# Side-chain substitutions in a minibinder against SarZ

A binder for this site on the HTH-type transcriptional regulator SarZ had to accommodate mixed chemistry: exposed proline, leucine and tyrosine side chains lay among hydroxyl groups and charges of both signs. Covering the nonpolar patches risked depriving nearby polar groups of water without offering them a partner.

Target sequence: MENQDTPKLENQICFPLYVISKEVTGMYRPFLEELDITYPQYLVMMVLWENEGLTVNQIGEKLFLDSGTLTPLLKRLELKSYLERKRKKEDERVVEVFLTEVGRDLQKLACSIPGKMAEKLSLSEDDLLGLKATVDKILNIIENKK

Starting binder, a 75-residue helical design: SRKEEVRAAFAALARIIRSDGLTPEEREDARDFLANMRDRFERYGGDDEGELDFILFMLEDFIDDLLRIIRRRAQ

In silico complex, binder last:
């Protein structure tokens, strides 16, 4: 029986998470091409589908993206007519982001994506719920240590 | 290596920026994005494989988006 204290690749958590992150986000690509968006753009749309009128900084906080990275993503989505960026009347330095009707309607097309991903991964609902709970626990630990 | 992939993606985006397929506004936005990713690469990406993967992912997605737009306009 192998010694569990010896570092072995099969016992590592960090390396499989690295692989999973890259491969699973790539699996979204054929579904997101139907929506004419990229995965980072999809993340932005999901934030806005929950709460319109967020500032660029607030979106960045939710997505762990700085403004230099986020602004080009928003400009691309604005050029696609999915959202509009508006300067706040009280403070021109603040940019608020609102969905267009086309951007709101895009959510209807995106509704099938979670089911398609679950099918592609061949995971049961229980497996997905267990994975989500573990991921959330890790994220809470990381956030509390900041 | 991951660094080589990132550098190749920078070169690919730079070529697209120089091409005739973008509007002036799109070209400026792509230049700003490229500059931001290069700055990030110099500050963090050389020391952190997670940052290199993030940079590469963002570059590849941005490039794919631009090429899709250029292809659509050519039709």
């Amino acid at each position: 029986m192998e010694n569990q204290d010896t570092p072995k690749l099969e016992n590592q958590i960090c390396f499989p998470l690295y692989v999973i992150s890259k491969e699973v986000t790539g699996m979204y690509r054929p579904f997101l091409e139907e929506l004419d968006i990229t995965y980072p753009q999809y993340l932005v749309m999901m934030v806005l589908w929950e709460n319109e009128g967020l500032t660029v900084n607030q979106i960045g906080e939710k997505l762990f993206l700085d403004s230099g990275t986020l602004t080009p993503l928003l400009k691309r989505l604005e050029l696609k007519s999915y959202l509009e960026r508006k300067r706040k009347k009280e403070d021109e330095r603040v940019v608020e982001v609102f969905l267009t009707e086309v951007g709101r309607d895009l959510q209807k097309l995106a509704c099938s994506i979670p089911g398609k991903m679950a099918e592609k991964l061949s995971l049961s609902e229980d497996d997905l719920l267990g994975l989500k709970a573990t991921v959330d626990k890790i994220l809470n630990i990381i956030e509390n240590k900041k | 290596s991951r660094k080589e992939e990132v550098r190749a993606a920078f070169a690919a985006l730079a070529r697209i920026i120089r091409s005739d397929g973008l509007t002036p506004e799109e070209r400026e936005d792509a230049r700003d994005f490229l500059a931001n990713m290069r700055d990030r690469f110099e500050r963090y990406g050389g020391d952190d494989e997670g940052e290199l993967d993030f940079i590469l992912f963002m570059l590849e997605d941005f490039i794919d988006d631009l090429l899709r737009i250029i292809r659509r306009r050519a039709q």

All structures and binding effects described here were inferred by computation, not observed experimentally. Each candidate was built on and compared with the baseline, the best design up to that point.

## 1. Binder Phe33

The first candidate carried serine in place of Phe33, a second-helix residue that packed against the target's Pro72. With this substitution, the binder was predicted to bind less tightly, and the baseline was kept. No reliable binding arrangement emerged. A small polar serine probably could not cover the proline as an aromatic ring did.

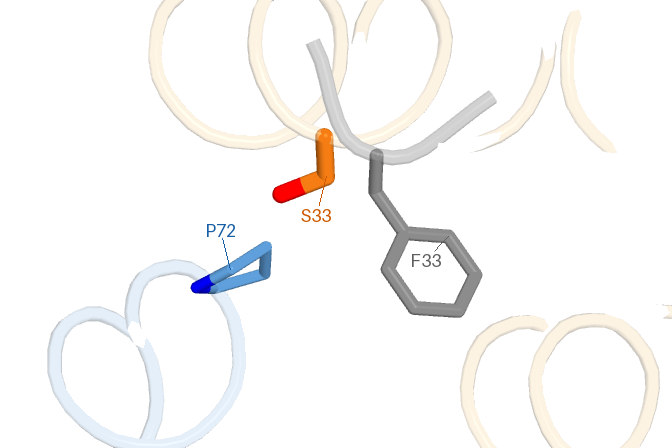
Serine in place of binder Phe33 beside target Pro72, with the old side chain gray, the new one orange and target residues blue. Here and below, any dashes link polar atoms that lie close in one sampled model; the text follows the consensus of the predictions, so the two can differ.

## 2. Binder Asp65

Alanine was introduced in place of Asp65, in the third helix. The aspartate lay against the target's Thr38, hydrogen-bonded to Gln41 and formed salt bridges with Arg76 and Lys80, although the target's like-charged Asp36 was nearby. Predicted binding went down, and the substitution was dropped. The complex could not be modelled with confidence, plausibly because a methyl group offered this polar cluster neither charge nor hydrogen bonds.

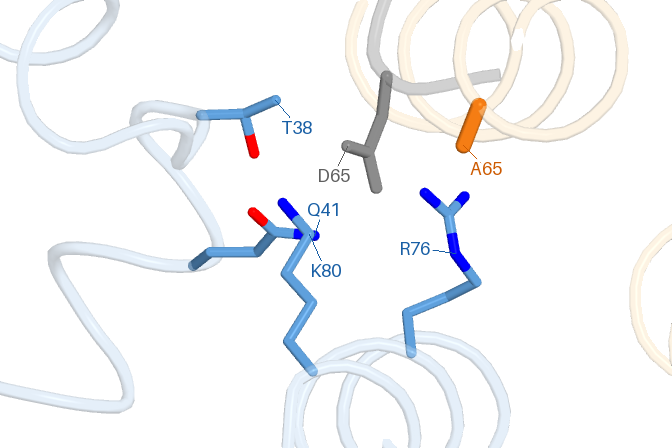
Alanine in place of binder Asp65, with target Thr38, Gln41, Arg76 and Lys80.

## 3. Binder Asp53

This candidate had alanine in place of Asp53, a third-helix residue that packed on and hydrogen-bonded to the target's Tyr18. The substitution made computed binding essentially no different, and the baseline stood. Alanine only grazed the tyrosine, suggesting that the original contact contributed little.

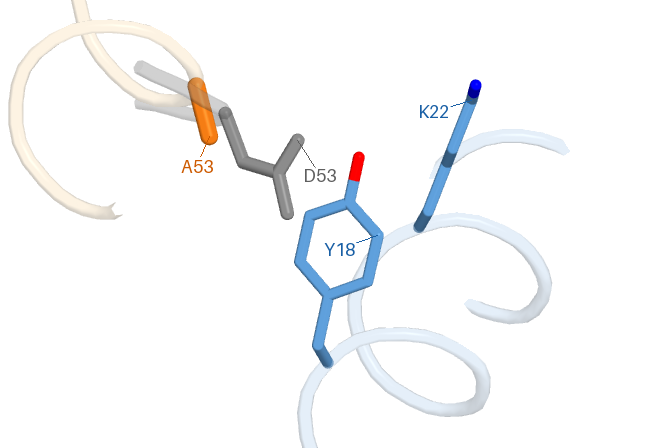
Alanine in place of binder Asp53, with target Tyr18 and Lys22.

## 4. Binder Phe33 and Phe57

Tryptophan in place of Phe33 was combined with histidine in place of Phe57. The former phenylalanine covered the target's Pro72; the latter, in the third helix, contacted its Thr25, Tyr39 and Pro40. The variant's predicted binding underperformed the baseline, and both substitutions were discarded. Its placement was uncertain. Tryptophan may have been too bulky, or histidine too polar.

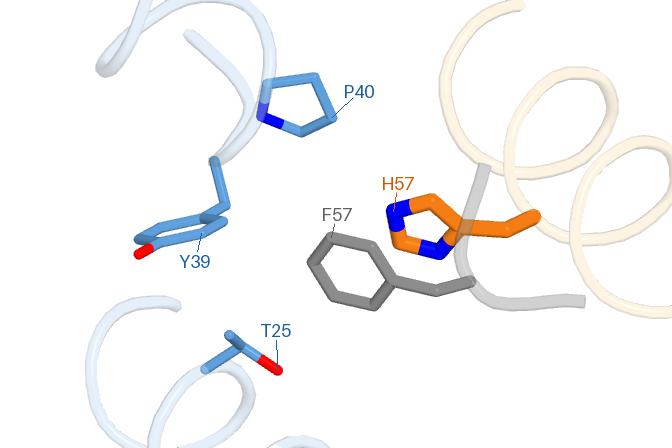
Histidine in place of binder Phe57, with target Thr25, Tyr39 and Pro40.

## 5. Binder Asp65 and Ile69

Glutamate in place of Asp65, which engaged the target's Gln41, Arg76 and Lys80, accompanied phenylalanine in place of Ile69, a third-helix residue that brushed that arginine. With this pair, the binder was expected to bind less tightly, so neither was retained. No dependable pose was found. Glutamate preserved the charge, but its extra length could have misplaced the carboxylate; crowding by phenylalanine was also possible.

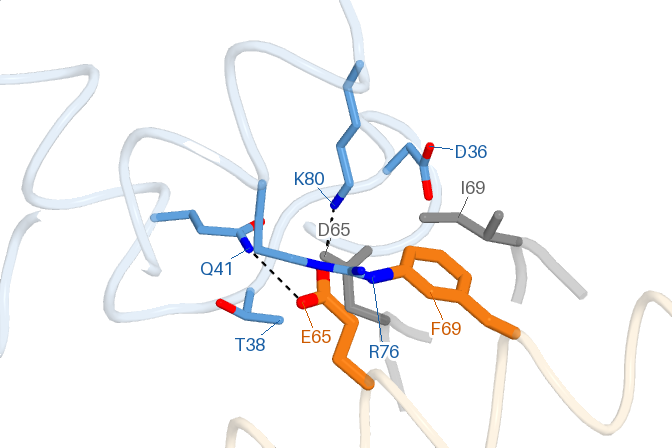
Glutamate in place of binder Asp65 and phenylalanine in place of Ile69, with target Asp36, Thr38, Gln41, Arg76 and Lys80.

## 6. Binder Leu56 and Arg72

The third helix received tryptophan in place of Leu56, which had no persistent target contact, and asparagine in place of Arg72, which formed a salt bridge with the target's Asp36. Modelled binding fell, and the baseline remained. The binding geometry was unresolved. Neutral asparagine could not sustain a salt bridge, although the added tryptophan might also have been responsible.

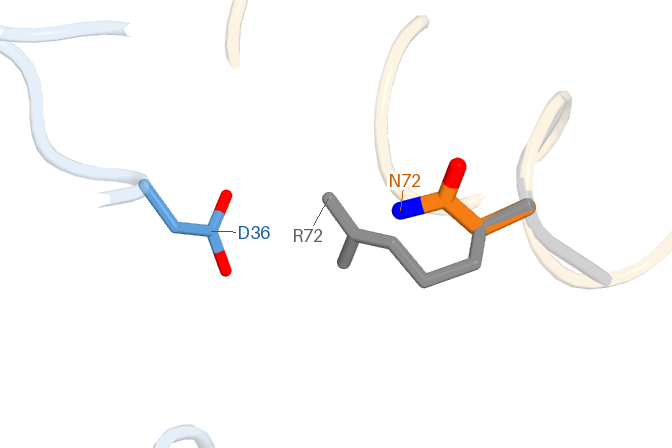
Asparagine in place of binder Arg72, superimposed on the baseline pose beside target Asp36.

## 7. Binder Arg40 and Phe54

Histidine in place of Arg40, in the second helix, was paired with serine in place of Phe54, in the third. The original residues addressed one target loop, arginine through a salt bridge to Asp66 and phenylalanine by packing on Leu65. The pair made predicted binding weaker and was set aside. No convincing complex resulted, perhaps reflecting the loss of charge pairing, nonpolar cover or both.

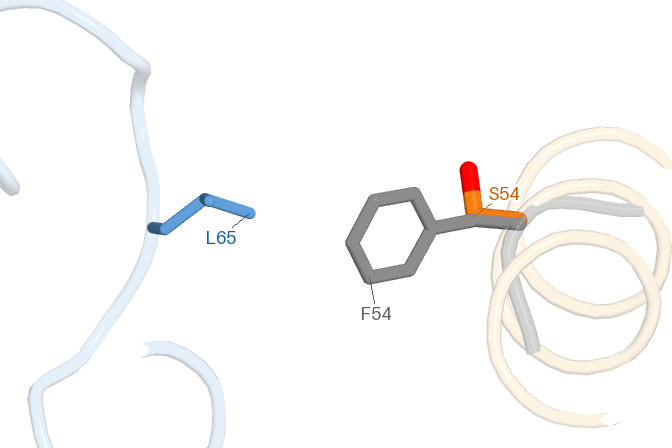
Serine in place of binder Phe54, superimposed on the baseline pose beside target Leu65.

## 8. Binder Asn36

Histidine was introduced in place of Asn36, a second-helix residue that lay against the target's Gly68 and hydrogen-bonded to Thr69. The variant outperformed the baseline in predicted binding and replaced it. Histidine kept these interactions, added packing on the target's Thr69 and formed a hydrogen bond to its Asp66. The imidazole ring probably suited this spot by combining a flat packing face with polar nitrogens.

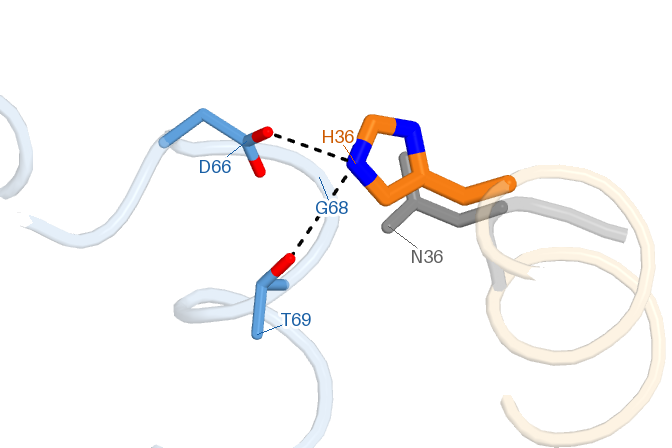
Histidine in place of binder Asn36, with target Asp66, Gly68 and Thr69.

## 9. Binder Phe33 and His36

This candidate carried tyrosine in place of Phe33, which rested on the target's Pro72, and threonine in place of His36, which engaged its Asp66, Gly68 and Thr69. With both substitutions, the modelled binder appeared to bind less tightly, and the baseline was kept. Tyrosine still covered the proline, but threonine only skimmed the target's Gly68 and Pro72. Binder Asp29 gained packing on target Leu79, and binder Asp32 a salt bridge to target Lys75. These apparently failed to offset the lost histidine contacts, though a cost from tyrosine was not excluded.

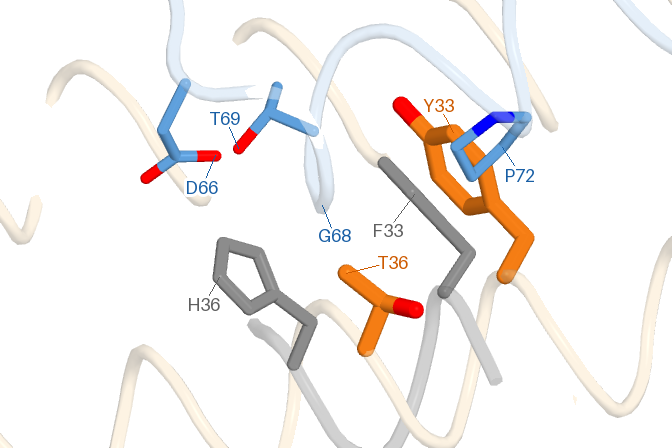
Threonine in place of binder His36 and tyrosine in place of Phe33, with target Asp66, Gly68, Thr69 and Pro72.

## 10. Binder Asp53

Arginine was introduced in place of Asp53, which packed on and hydrogen-bonded to the target's Tyr18. Predicted binding stayed about level, and the baseline was unchanged. Arginine retained the packing without the hydrogen bond, while binder Arg2 no longer lay near the target's like-charged Lys22. The position seemed largely indifferent to charge.

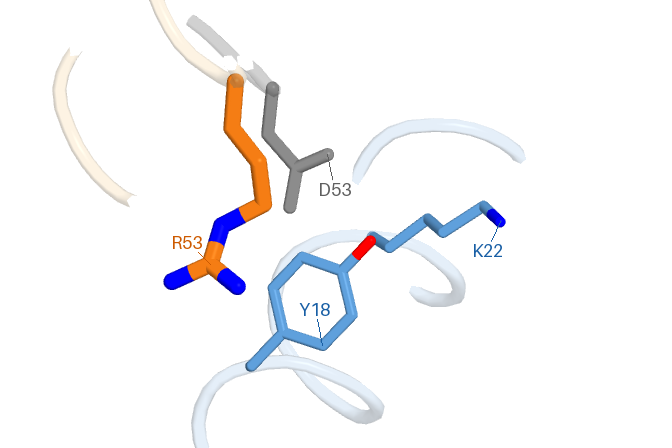
Arginine in place of binder Asp53, with target Tyr18 and Lys22.

## 11. Binder His36 and Asp61

Serine in place of His36, the partner of target Asp66, Gly68 and Thr69, came with methionine in place of Asp61. This third-helix aspartate hydrogen-bonded to the target's Thr38 and packed on Thr38 and Pro40. The substitutions made computed binding much weaker and were abandoned. The binder could not be positioned reliably. Serine was probably too short to reproduce the histidine contacts, but methionine's share of the effect was unknown.

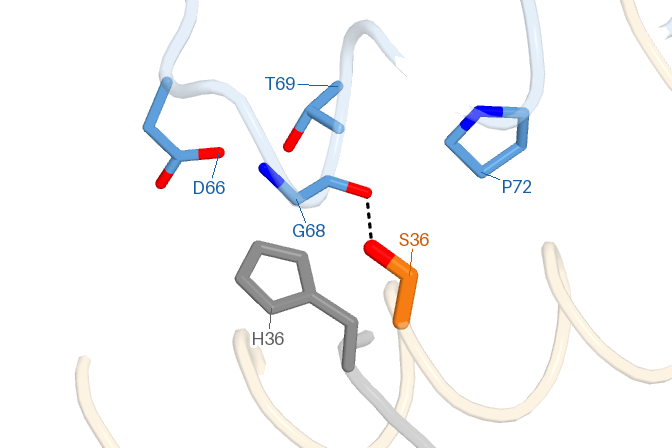
Serine in place of binder His36, with target Asp66, Gly68, Thr69 and Pro72.

## 12. Binder Phe54 and Asp65

Glutamate in place of Phe54, which now contacted the target's Leu65 and Thr69, was combined with phenylalanine in place of Asp65, which paired with its Arg76 and Lys80. Predicted binding fell far short of the baseline, which was retained. No credible pose emerged. Either mismatch might have sufficed: a charge facing leucine, or a nonpolar ring facing basic residues.

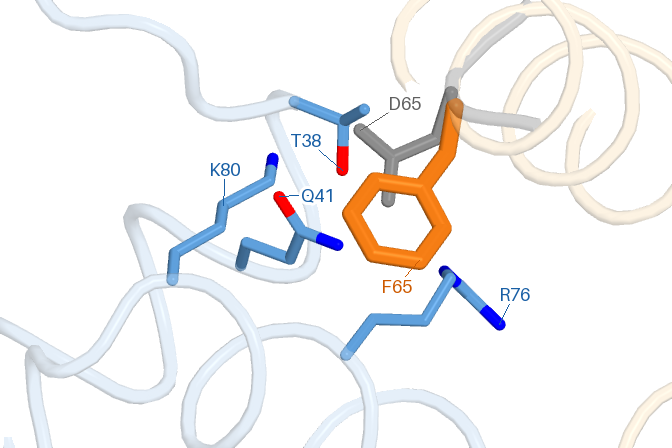
Phenylalanine in place of binder Asp65, superimposed on the baseline pose with target Thr38, Gln41, Arg76 and Lys80.

## 13. Binder Asp61 and Asp64

The third helix received tyrosine in place of Asp61, which contacted the target's Thr38 and Pro40, and glutamate in place of Asp64, which formed a salt bridge with its Arg29. With this pair, the binder was predicted to bind far more tightly and became the baseline. Tyrosine gave up the hydrogen bond to target Thr38 but packed across Thr38, Tyr39 and Pro40. Glutamate kept the salt bridge and added packing against the arginine. Binder Arg68 gained a hydrogen bond to the backbone of target Ile37, while binder Phe57 lost contact with target Thr25. Broader packing was a plausible cause, although neither substitution was tested alone.

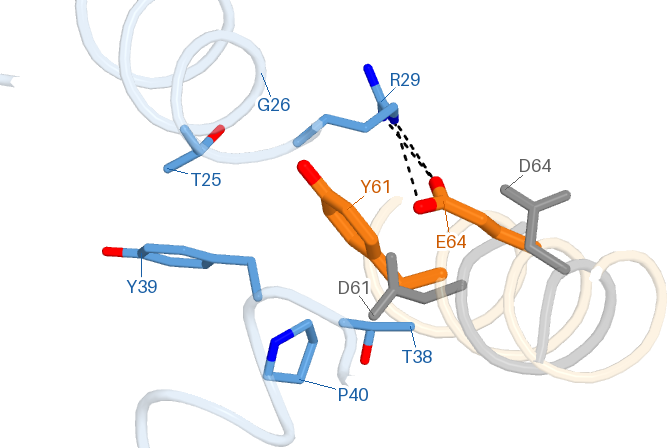
Tyrosine in place of binder Asp61 and glutamate in place of Asp64, with target Thr25, Gly26, Arg29, Thr38, Tyr39 and Pro40.

## 14. Binder Asp53 and Ile69

Arginine in place of Asp53, by now only grazing the target's Tyr18, accompanied leucine in place of Ile69, which lightly touched its Arg76. Computed binding went up, and both substitutions entered the baseline. Arginine packed on the tyrosine, whereas leucine's contact remained marginal. Since arginine alone had made little difference earlier, the contacts did not clearly explain the gain. The altered background or leucine's greater helix propensity may have contributed.

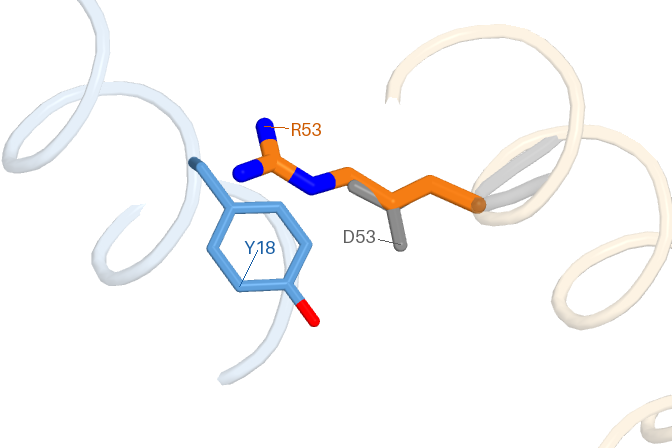
Arginine in place of binder Asp53, beside target Tyr18.

## 15. Binder Glu25 and Asp65

This candidate had tryptophan in place of Glu25, a second-helix residue that brushed the target's Leu79, and threonine in place of Asp65, the partner of its Gln41, Arg76 and Lys80. The pair made predicted binding much weaker and was not kept. The complex was poorly defined. Losing the carboxylate at binder position 65 was a likely cause, as with alanine, though tryptophan could have added to the effect.

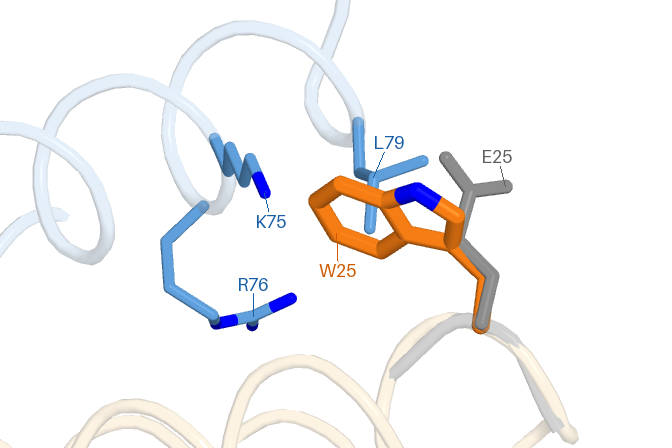
Tryptophan in place of binder Glu25, superimposed on the baseline pose with target Lys75, Arg76 and Leu79.

## 16. Binder Asp65 and Leu66

Leucine in place of Asp65, which paired with the target's Arg76 and Lys80, was combined with glycine in place of Leu66, which packed on that arginine. The variant's modelled binding greatly underperformed the baseline, which stood. No trustworthy arrangement was obtained. Leucine could not form salt bridges, and glycine may have both removed packing and loosened the third helix.

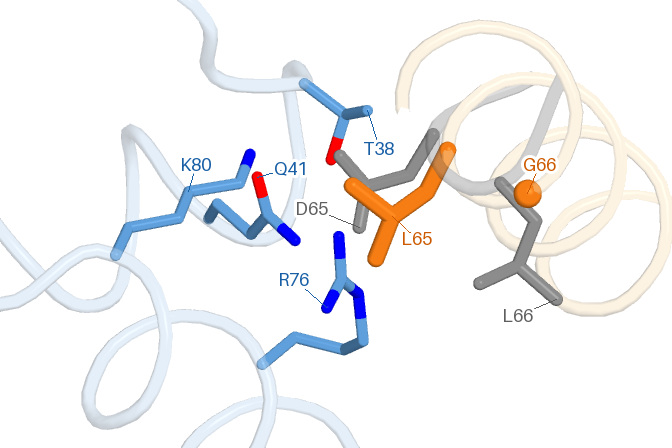
Leucine in place of binder Asp65 and glycine in place of Leu66, superimposed on the baseline pose with target Thr38, Gln41, Arg76 and Lys80.

## The resulting design and the site's preferences

Candidate 14 was the best overall, with a confidently modelled interface and predicted binding far stronger than at the start. It carried the substituted residues His36, Arg53, Tyr61, Glu64 and Leu69.

Final sequence: SRKEEVRAAFAALARIIRSDGLTPEEREDARDFLAHMRDRFERYGGDDEGELRFILFMLEYFIEDLLRLIRRRAQ

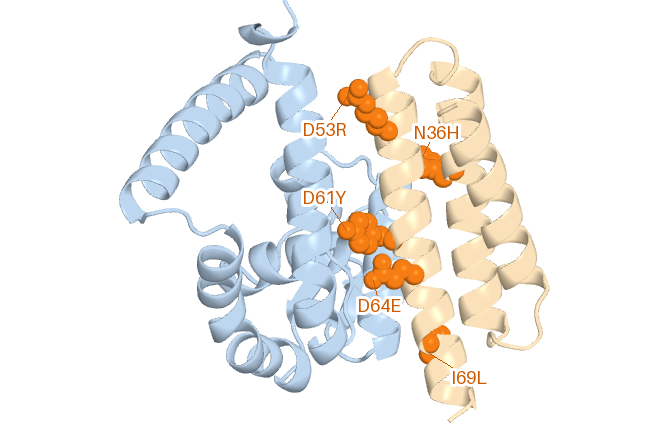
The whole final complex, with the target pale blue, the binder pale orange and side chains that differ from the start as orange spheres.

Single substitutions gave the clearest guidance. The predictions favored aspartate at binder position 65, facing target Gln41, Arg76 and Lys80; phenylalanine at 33, over target Pro72; and histidine at 36, against target Asp66, Gly68 and Thr69. Binder position 53 tolerated acidic, small and basic side chains.

Paired substitutions gave less specific support. The predictions favored binder Tyr61, spanning target Thr38 to Pro40, together with Glu64 against target Arg29, and also binder Arg53 together with Leu69. They were consistent with keeping nonpolar packing from binder Phe54, Phe57 and Leu66, and with keeping binder Arg40 and Arg72 opposite target Asp66 and Asp36, respectively.

The predictions argued against small polar residues at binder positions 33 and 36, and against replacing binder Asp65, since every candidate that did so fared worse, even the one bearing glutamate. Overall, they favored rings over the target's prolines and well-placed opposite charges beside its ionized side chains.